A surface that mixes greasy and charged side chains poses a chemical problem: a binder must shield the hydrophobic groups from water without leaving buried polar ones short of partners. The site here, on a DUF4258 domain-containing protein from Gemmataceae, is such a surface, built from strands, loops and a stretch of helix. The structures and binding effects below are all model predictions, and experiments might show otherwise.

Target sequence: MAQFLWIDWNQAKLAMHHLSTDEVEFAWEHRRDVAEWDEPEPGVESYGRVPNGRWVKIIWRHNGLGDEDLVFVITAYHVPVPPGRINH

Starting nanobody (VHH): QVQLQESGGGLVQAGGSLRVSCAASGRTSNILLMAWFRQAPGKEREFLAAMTNRGRALYGDSVRGRFTISRDYAKNSVDLQLDGLRPEDTAVYYCAARVVDISAPWGGLFDYWGQGTQVTVSS

Numbering runs sequentially along each chain and follows no antibody scheme. Every change is made in the binder, on the best design so far, called the incumbent. The starting design cannot be placed on the target with confidence, so its contacts are unknown.

Q: The first mutant combines S29N in CDR1, R54K in CDR2 and G107N in CDR3. Is it predicted to hold the target more firmly than the incumbent?

A: No, less firmly. Its placement is also uncertain, so no contact explains the loss. Lysine keeps arginine's charge, while replacing glycine restricts the backbone, which may matter in a loop.

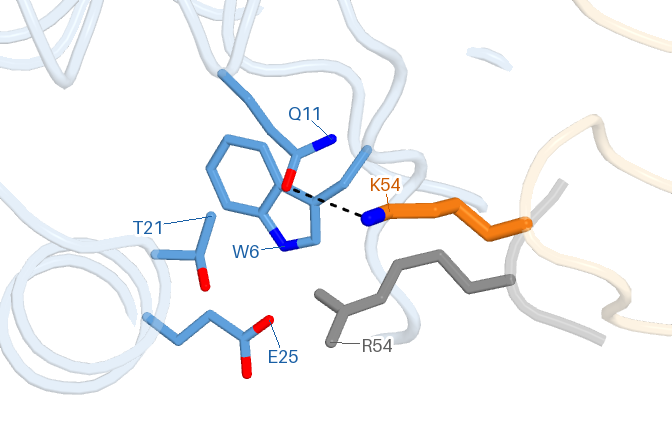
R54K near target W6, Q11, T21 and E25, with the old side chain gray, the new one orange and target residues blue. In every panel, a dashed line is a polar contact in that particular model; only those that persist from model to model count as bonds in the text.

Q: What happens to predicted binding with L58Y in CDR2 and V100L in CDR3?

A: It gets weaker. Both side chains grow, which could cause crowding, but without a reliable pose that is a guess.

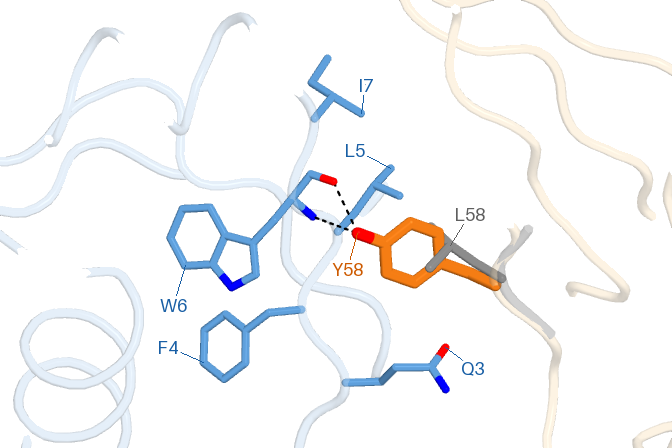
L58Y beside target Q3 through I7, with the old binder overlaid on the new pose.

Q: Where does a mutant with L32F in CDR1 and R54M in CDR2 land relative to the incumbent?

A: Below it in predicted binding. Adding an aromatic ring and removing a charge makes these loops greasier, yet no definite binding mode emerges.

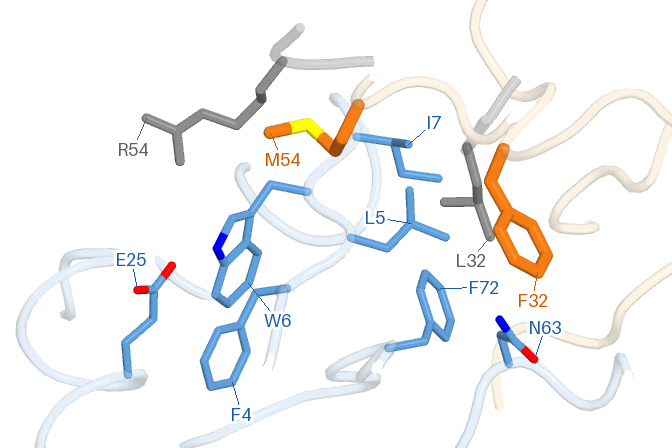
L32F and R54M with nearby target residues, including L5, W6, I7 and F72.

Q: I'm curious about L58P in CDR2 together with R98G and I102V in CDR3. Do they give a firmer modelled grip?

A: No, a looser one, and the pose is unresolved. Proline constrains the backbone, glycine frees it and valine trims a side chain, so several causes are possible.

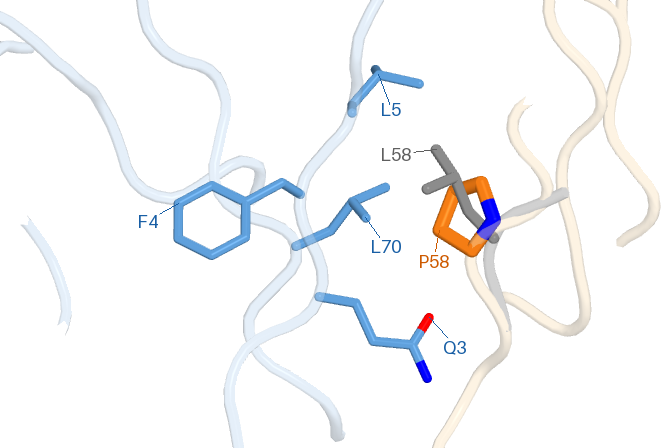
L58P near target Q3, F4, L5 and L70, with the old binder superimposed on the new pose.

Q: Suppose we go with L32R and L33V in CDR1, plus L109K in CDR3. How does computed binding respond?

A: It weakens. Two leucines become positively charged residues, which would be costly if they had to be buried, but the model offers no dependable contacts to test that idea.

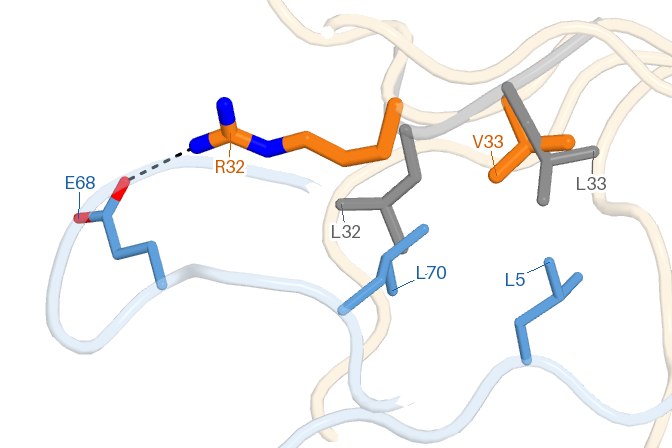
L32R and L33V near target L5, E68 and L70, with the old binder laid over the new pose.

Q: Where is the pairing of L33M in CDR1 and L109R in CDR3 predicted to fall?

A: Below the incumbent, with no settled position on the target. A positive charge at binder position 109 has now appeared in two weaker mutants, though never on its own.

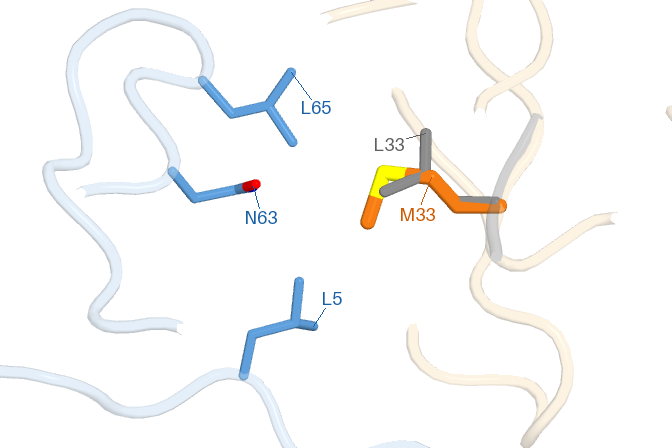
L33M near target L5, N63 and L65, with the old binder overlaid on the new pose.

Q: Is the target expected to be bound more firmly with L32F in CDR1 and G107Q in CDR3?

A: No, less firmly. Phenylalanine at 32 and an amide at 107 have each featured in a loss before, but the uncertain pose leaves the cause open.

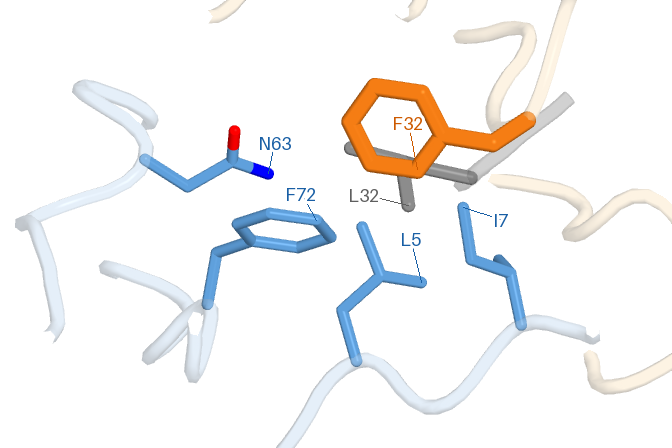
L32F among target L5, I7, N63 and F72.

Q: What do L33I in CDR1 and P105L in CDR3 do to predicted binding?

A: Nothing really; it is roughly unchanged, and the incumbent stays. Both positions remain nonpolar, so the changes may be mild or may offset each other. There is still no trustworthy pose.

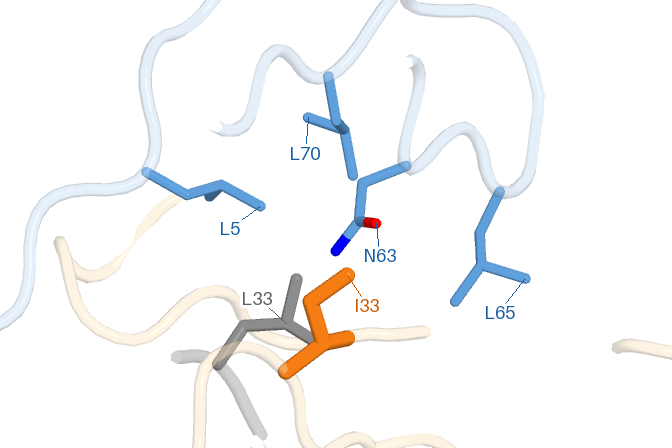
L33I beside target L5, N63, L65 and L70.

Q: How does a mutant carrying L58F in CDR2 and P105H in CDR3 compare with the incumbent?

A: It lands below it in the predictions, and its contacts are unknown. Both aromatic replacements at binder position 58 have now accompanied weaker binding, a hint that rings suit it poorly.

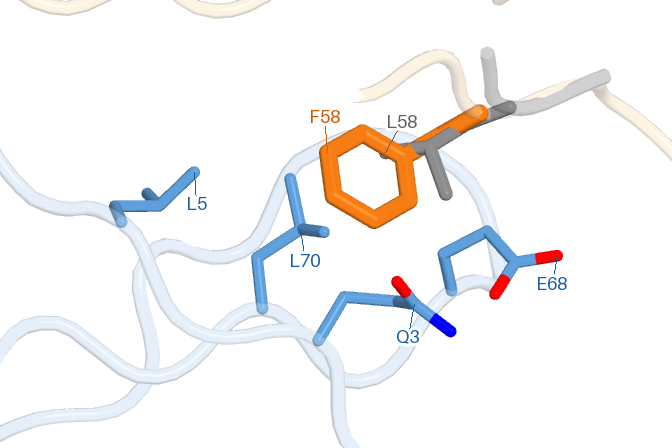
L58F near target Q3, L5, E68 and L70.

Q: Take N53Q and L58V, both in CDR2. Do they leave the target more firmly bound in the model?

A: Yes, more firmly, and this mutant becomes the incumbent. The binder now adopts a confident pose, with Q53 resting against target I7 and V58 against target E68. Glutamine's extra methylene may help it reach the isoleucine, and compact valine may fit more easily than larger side chains. The credit cannot be divided between them.

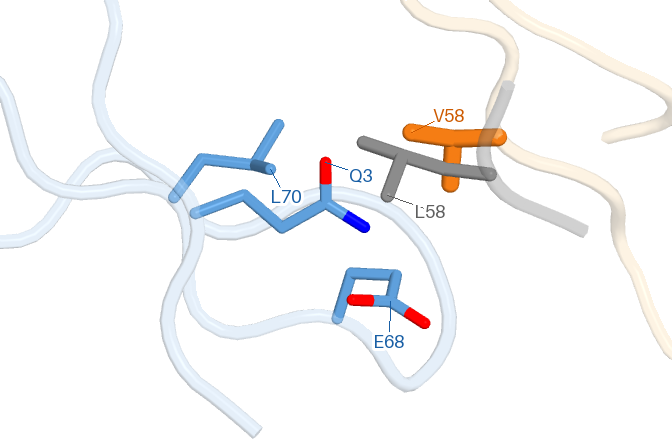
L58V beside target Q3, E68 and L70.

Q: In CDR3, binder R98 hydrogen-bonds to target N63, and P105 grazes target K13. What happens to predicted binding with R98F and P105K?

A: It gets much weaker, and the pose becomes uncertain again. Phenylalanine cannot supply arginine's hydrogen bond, and the new lysine may be repelled by target K13. Either could contribute.

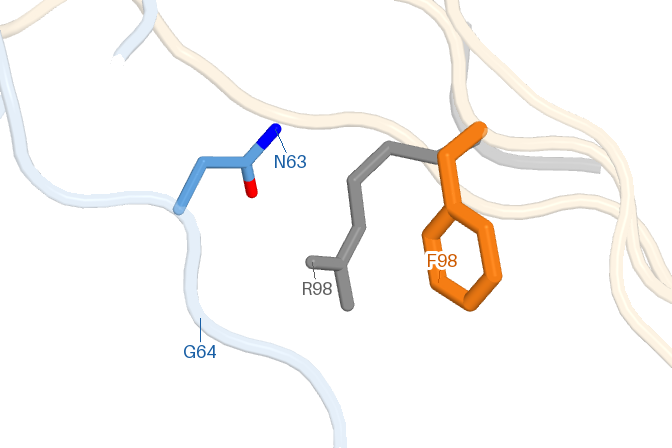
R98F near target N63 and G64, with the mutant overlaid on the earlier design's pose.

Q: Binder A35 in CDR1 lightly touches target L65. In CDR3, G108 brushes target E41 and R61, while F110 has no lasting contact. Where does the mutant with A35T, G108T and F110K land?

A: Above the incumbent in predicted binding, so all three changes are kept. T108 both hydrogen-bonds to target E41 and lies against it, while T35 still only grazes target L65 and K110 finds no steady partner. Binder L33 shifts from target L65 to L70, and binder W106 loses its packing with target W37 and I59. A hydroxyl meeting a carboxylate is the most visible reason for the gain, though it is not tested alone.

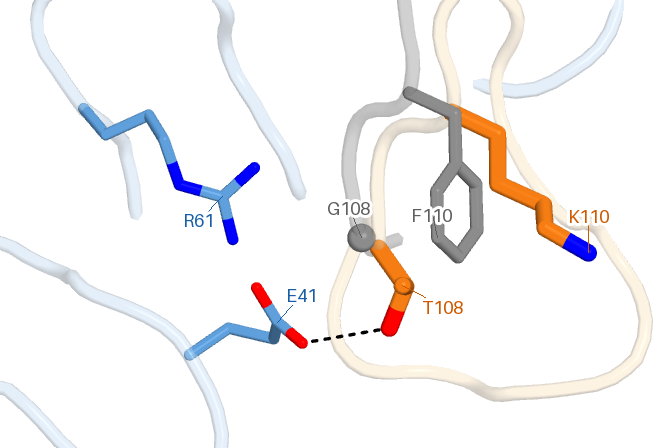
G108T and F110K with target E41 and R61.

Q: Binder R54 in CDR2 lies against target W6 and hydrogen-bonds to target Q11 and T21. Binder V100 in CDR3 nestles among target I7, W9 and F72. Do R54F and V100I give a firmer predicted hold?

A: No, a far weaker one, with no reliable pose. Even one added carbon might overfill the space around position 100, and the earlier V100L mutant also lost ground. A rigid ring at 54 may fit badly too.

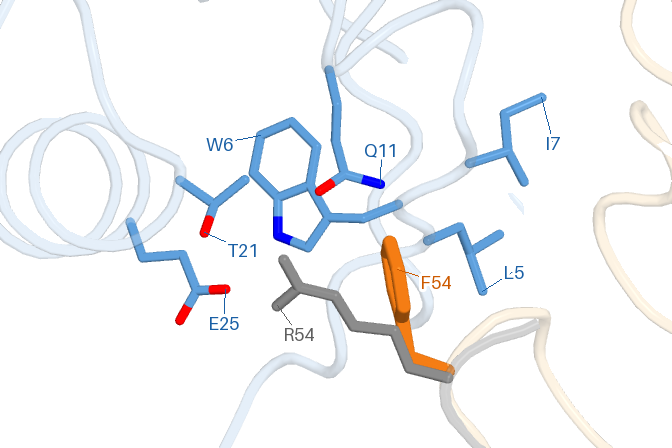
R54F near target W6, Q11, T21 and E25, with the mutant superimposed on the earlier design's pose.

Q: Binder L32 in CDR1 sits against target L5, I7 and F72, and R54 has the contacts just described. What is expected if we go with L32M and R54W?

A: Binding gets far weaker, and the model no longer places the binder with confidence. Flexible methionine may fill the hydrophobic patch less well than branched leucine. Both aromatic replacements of R54 on this incumbent also coincide with large losses, so bulk there is suspect.

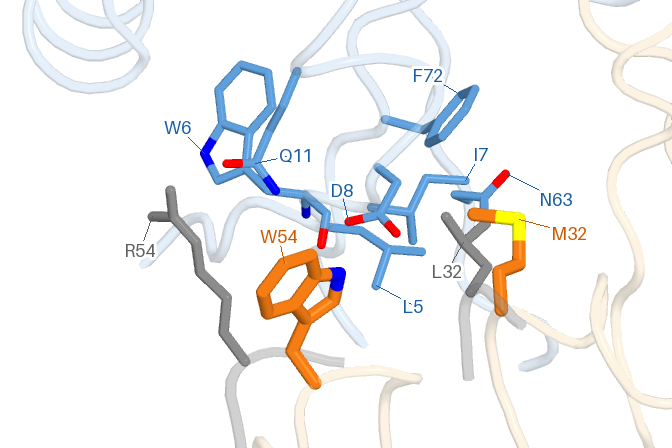
R54W and L32M with surrounding target residues, including L5, W6, I7 and F72.

Q: Binder I31 in CDR1 grazes target I7, and V58 in CDR2 rests on target E68. W106 in CDR3 lies against target P40 and E41, with a backbone hydrogen bond to target R61. Where does the combination I31M, V58L and W106I fall?

A: Below the incumbent in modelled binding. M31 keeps the light touch, and L58 reaches target L70 as well as E68. I106 retains the packing but loses the bond to target R61, perhaps because a β-branched residue repositions the loop. Undoing the earlier change at 58 may also cost something.

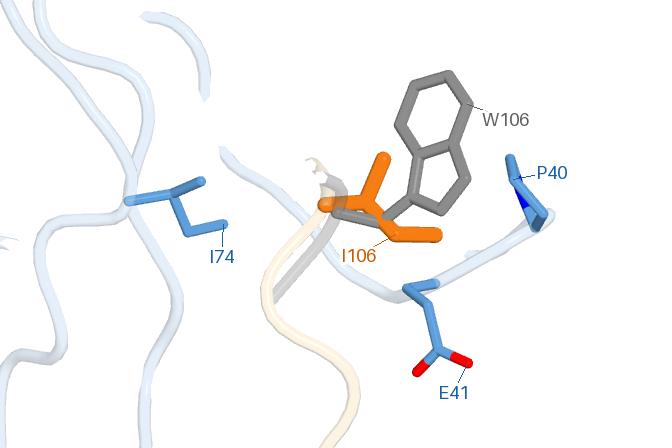
W106I beside target P40, E41 and I74.

Q: Binder T52 in CDR2 presses against target L5, while W106 meets target P40, E41 and R61. Would T52S with W106F be predicted to bind more firmly?

A: No, less firmly. Lacking threonine's methyl group, S52 only skims target L5. F106 keeps the backbone bond to target R61 but no longer packs against P40 and E41. Both changes remove nonpolar surface, which probably accounts for the loss.

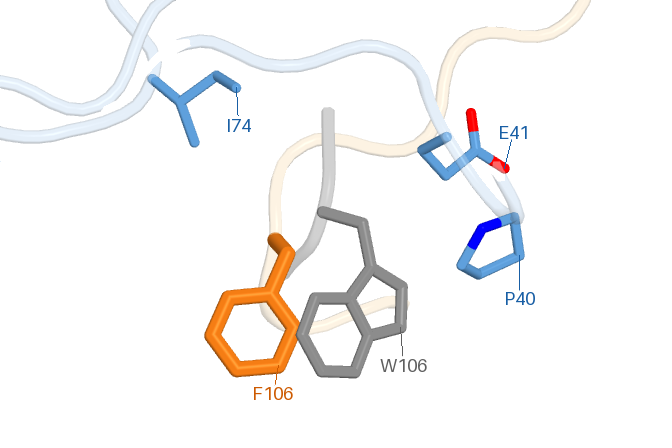
W106F near target P40, E41 and I74.

Q: In the incumbent, R54 contacts target W6, Q11 and T21, and the backbone of binder P105 hydrogen-bonds to target K13. What happens to computed binding with R54H and P105Y?

A: It weakens. H54 keeps the contacts with target W6 and Q11 and adds a bond to the W6 backbone, but loses T21. Y105 gives up the bond to target K13 and only brushes it, W9 and I74, while binder W106 regains target I59. Proline may have been holding the loop in a useful shape, which the new contacts apparently do not make up for.

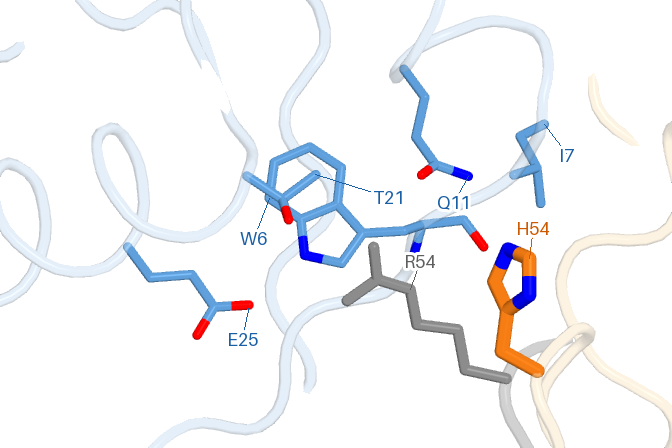
R54H among target W6, I7, Q11, T21 and E25.

Q: Binder A50 in CDR2 just reaches target L65, R54 contacts target W6, Q11 and T21, and W106 meets target P40, E41 and R61. Where is the mutant with A50L, R54V and W106K predicted to land?

A: Below the incumbent. L50 settles against target L70, but V54 only skims target W6, and K106 only skims target P40 and I74. Binder R98 gains a bond to the target N63 backbone, and binder L109 gains packing with target R61. Meanwhile binder L33, F47 and G107 lose their contacts with target L70, L65 and R61, respectively. Replacing a broad ring with a thin, charged chain plausibly loosens CDR3, though the causes are entangled.

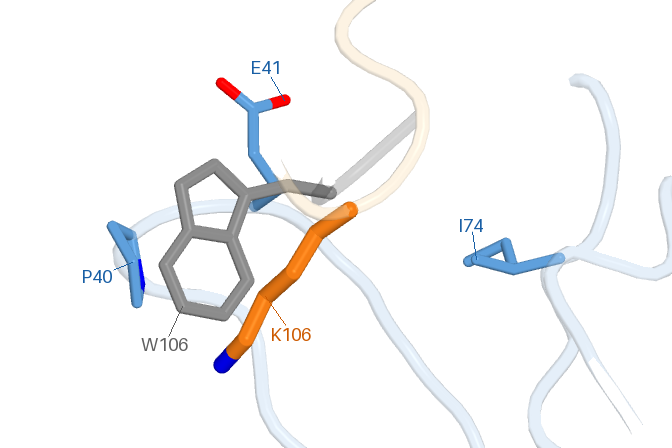
W106K beside target P40, E41 and I74.

Q: Binder L109 in CDR3 rests on target F72, and R54 in CDR2 contacts target W6, Q11 and T21. Do R54D and L109F leave the target more firmly bound, as predicted?

A: Yes, far more firmly, and both changes are kept. F109 lies against target R61 as well as F72, while D54 makes no steady contact. Binder F37 now meets target L65, and binder R56 and R98 bond to the backbones of target F4 and N63, respectively. Packing is lost between binder L32, L33 and R56 and target I7, L70 and Q3, in that order.

An aromatic ring suits both a neighboring phenylalanine and arginine's flat, charged group, so F109 is a plausible source of the gain, although D54 could help indirectly. The contacts of R54 are evidently dispensable here, so their loss alone is a poor explanation for the earlier setbacks.

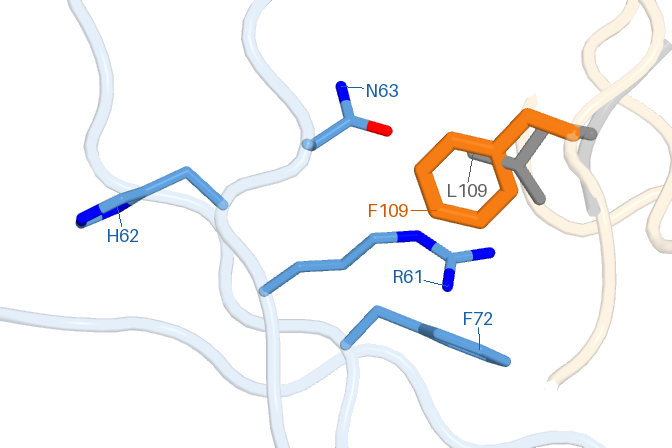
L109F with target R61, H62, N63 and F72.

This mutant is the best design overall. It carries A35T, N53Q, R54D, L58V, G108T, L109F and F110K, has a confidently modelled interface, and is predicted to bind far better than the start.

Final sequence: QVQLQESGGGLVQAGGSLRVSCAASGRTSNILLMTWFRQAPGKEREFLAAMTQDGRAVYGDSVRGRFTISRDYAKNSVDLQLDGLRPEDTAVYYCAARVVDISAPWGTFKDYWGQGTQVTVSS

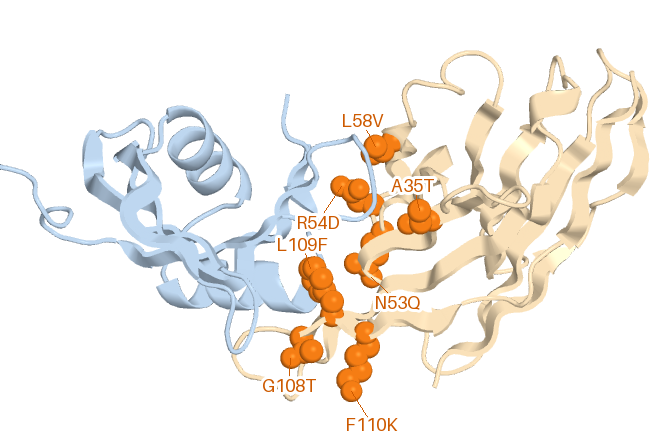
The whole final complex, with the target pale blue, the binder pale orange and side chains that differ from the start shown as orange spheres.

What does this target want from a binder? The predictions favor closely fitted nonpolar cover for its hydrophobic side chains. Binder L32 and T52 cover target L5, Q53 and V100 meet target I7, and I102 meets target W9. Target F72 gathers binder L32, V100 and F109. Nearby, compact binder V58 sits against target E68 and L70, while framework F37 and F47 cover target L65 and G66.

In CDR3, the predictions favor tryptophan at 106, which in the final design lies on target I59 and I74, and phenylalanine at 109, against target R61 and F72. Polar partners complete the interface. The backbones of binder W106 and G107 bond to target R61, and that of P105 to target K13. The small hydroxyl side chain of binder T108 pairs with target E41. Binder arginines R56 and R98 hydrogen-bond to target Q3 and F4 and to target N63, respectively, and framework R64 forms a salt bridge with target E68.

The predictions lean against aromatic rings at binder positions 54 and 58, larger side chains at 100 and 107, positive charge at 109, and replacing L32, R98 or W106. Since every mutant combines changes, these preferences are inferences from recurring patterns and modelled contacts.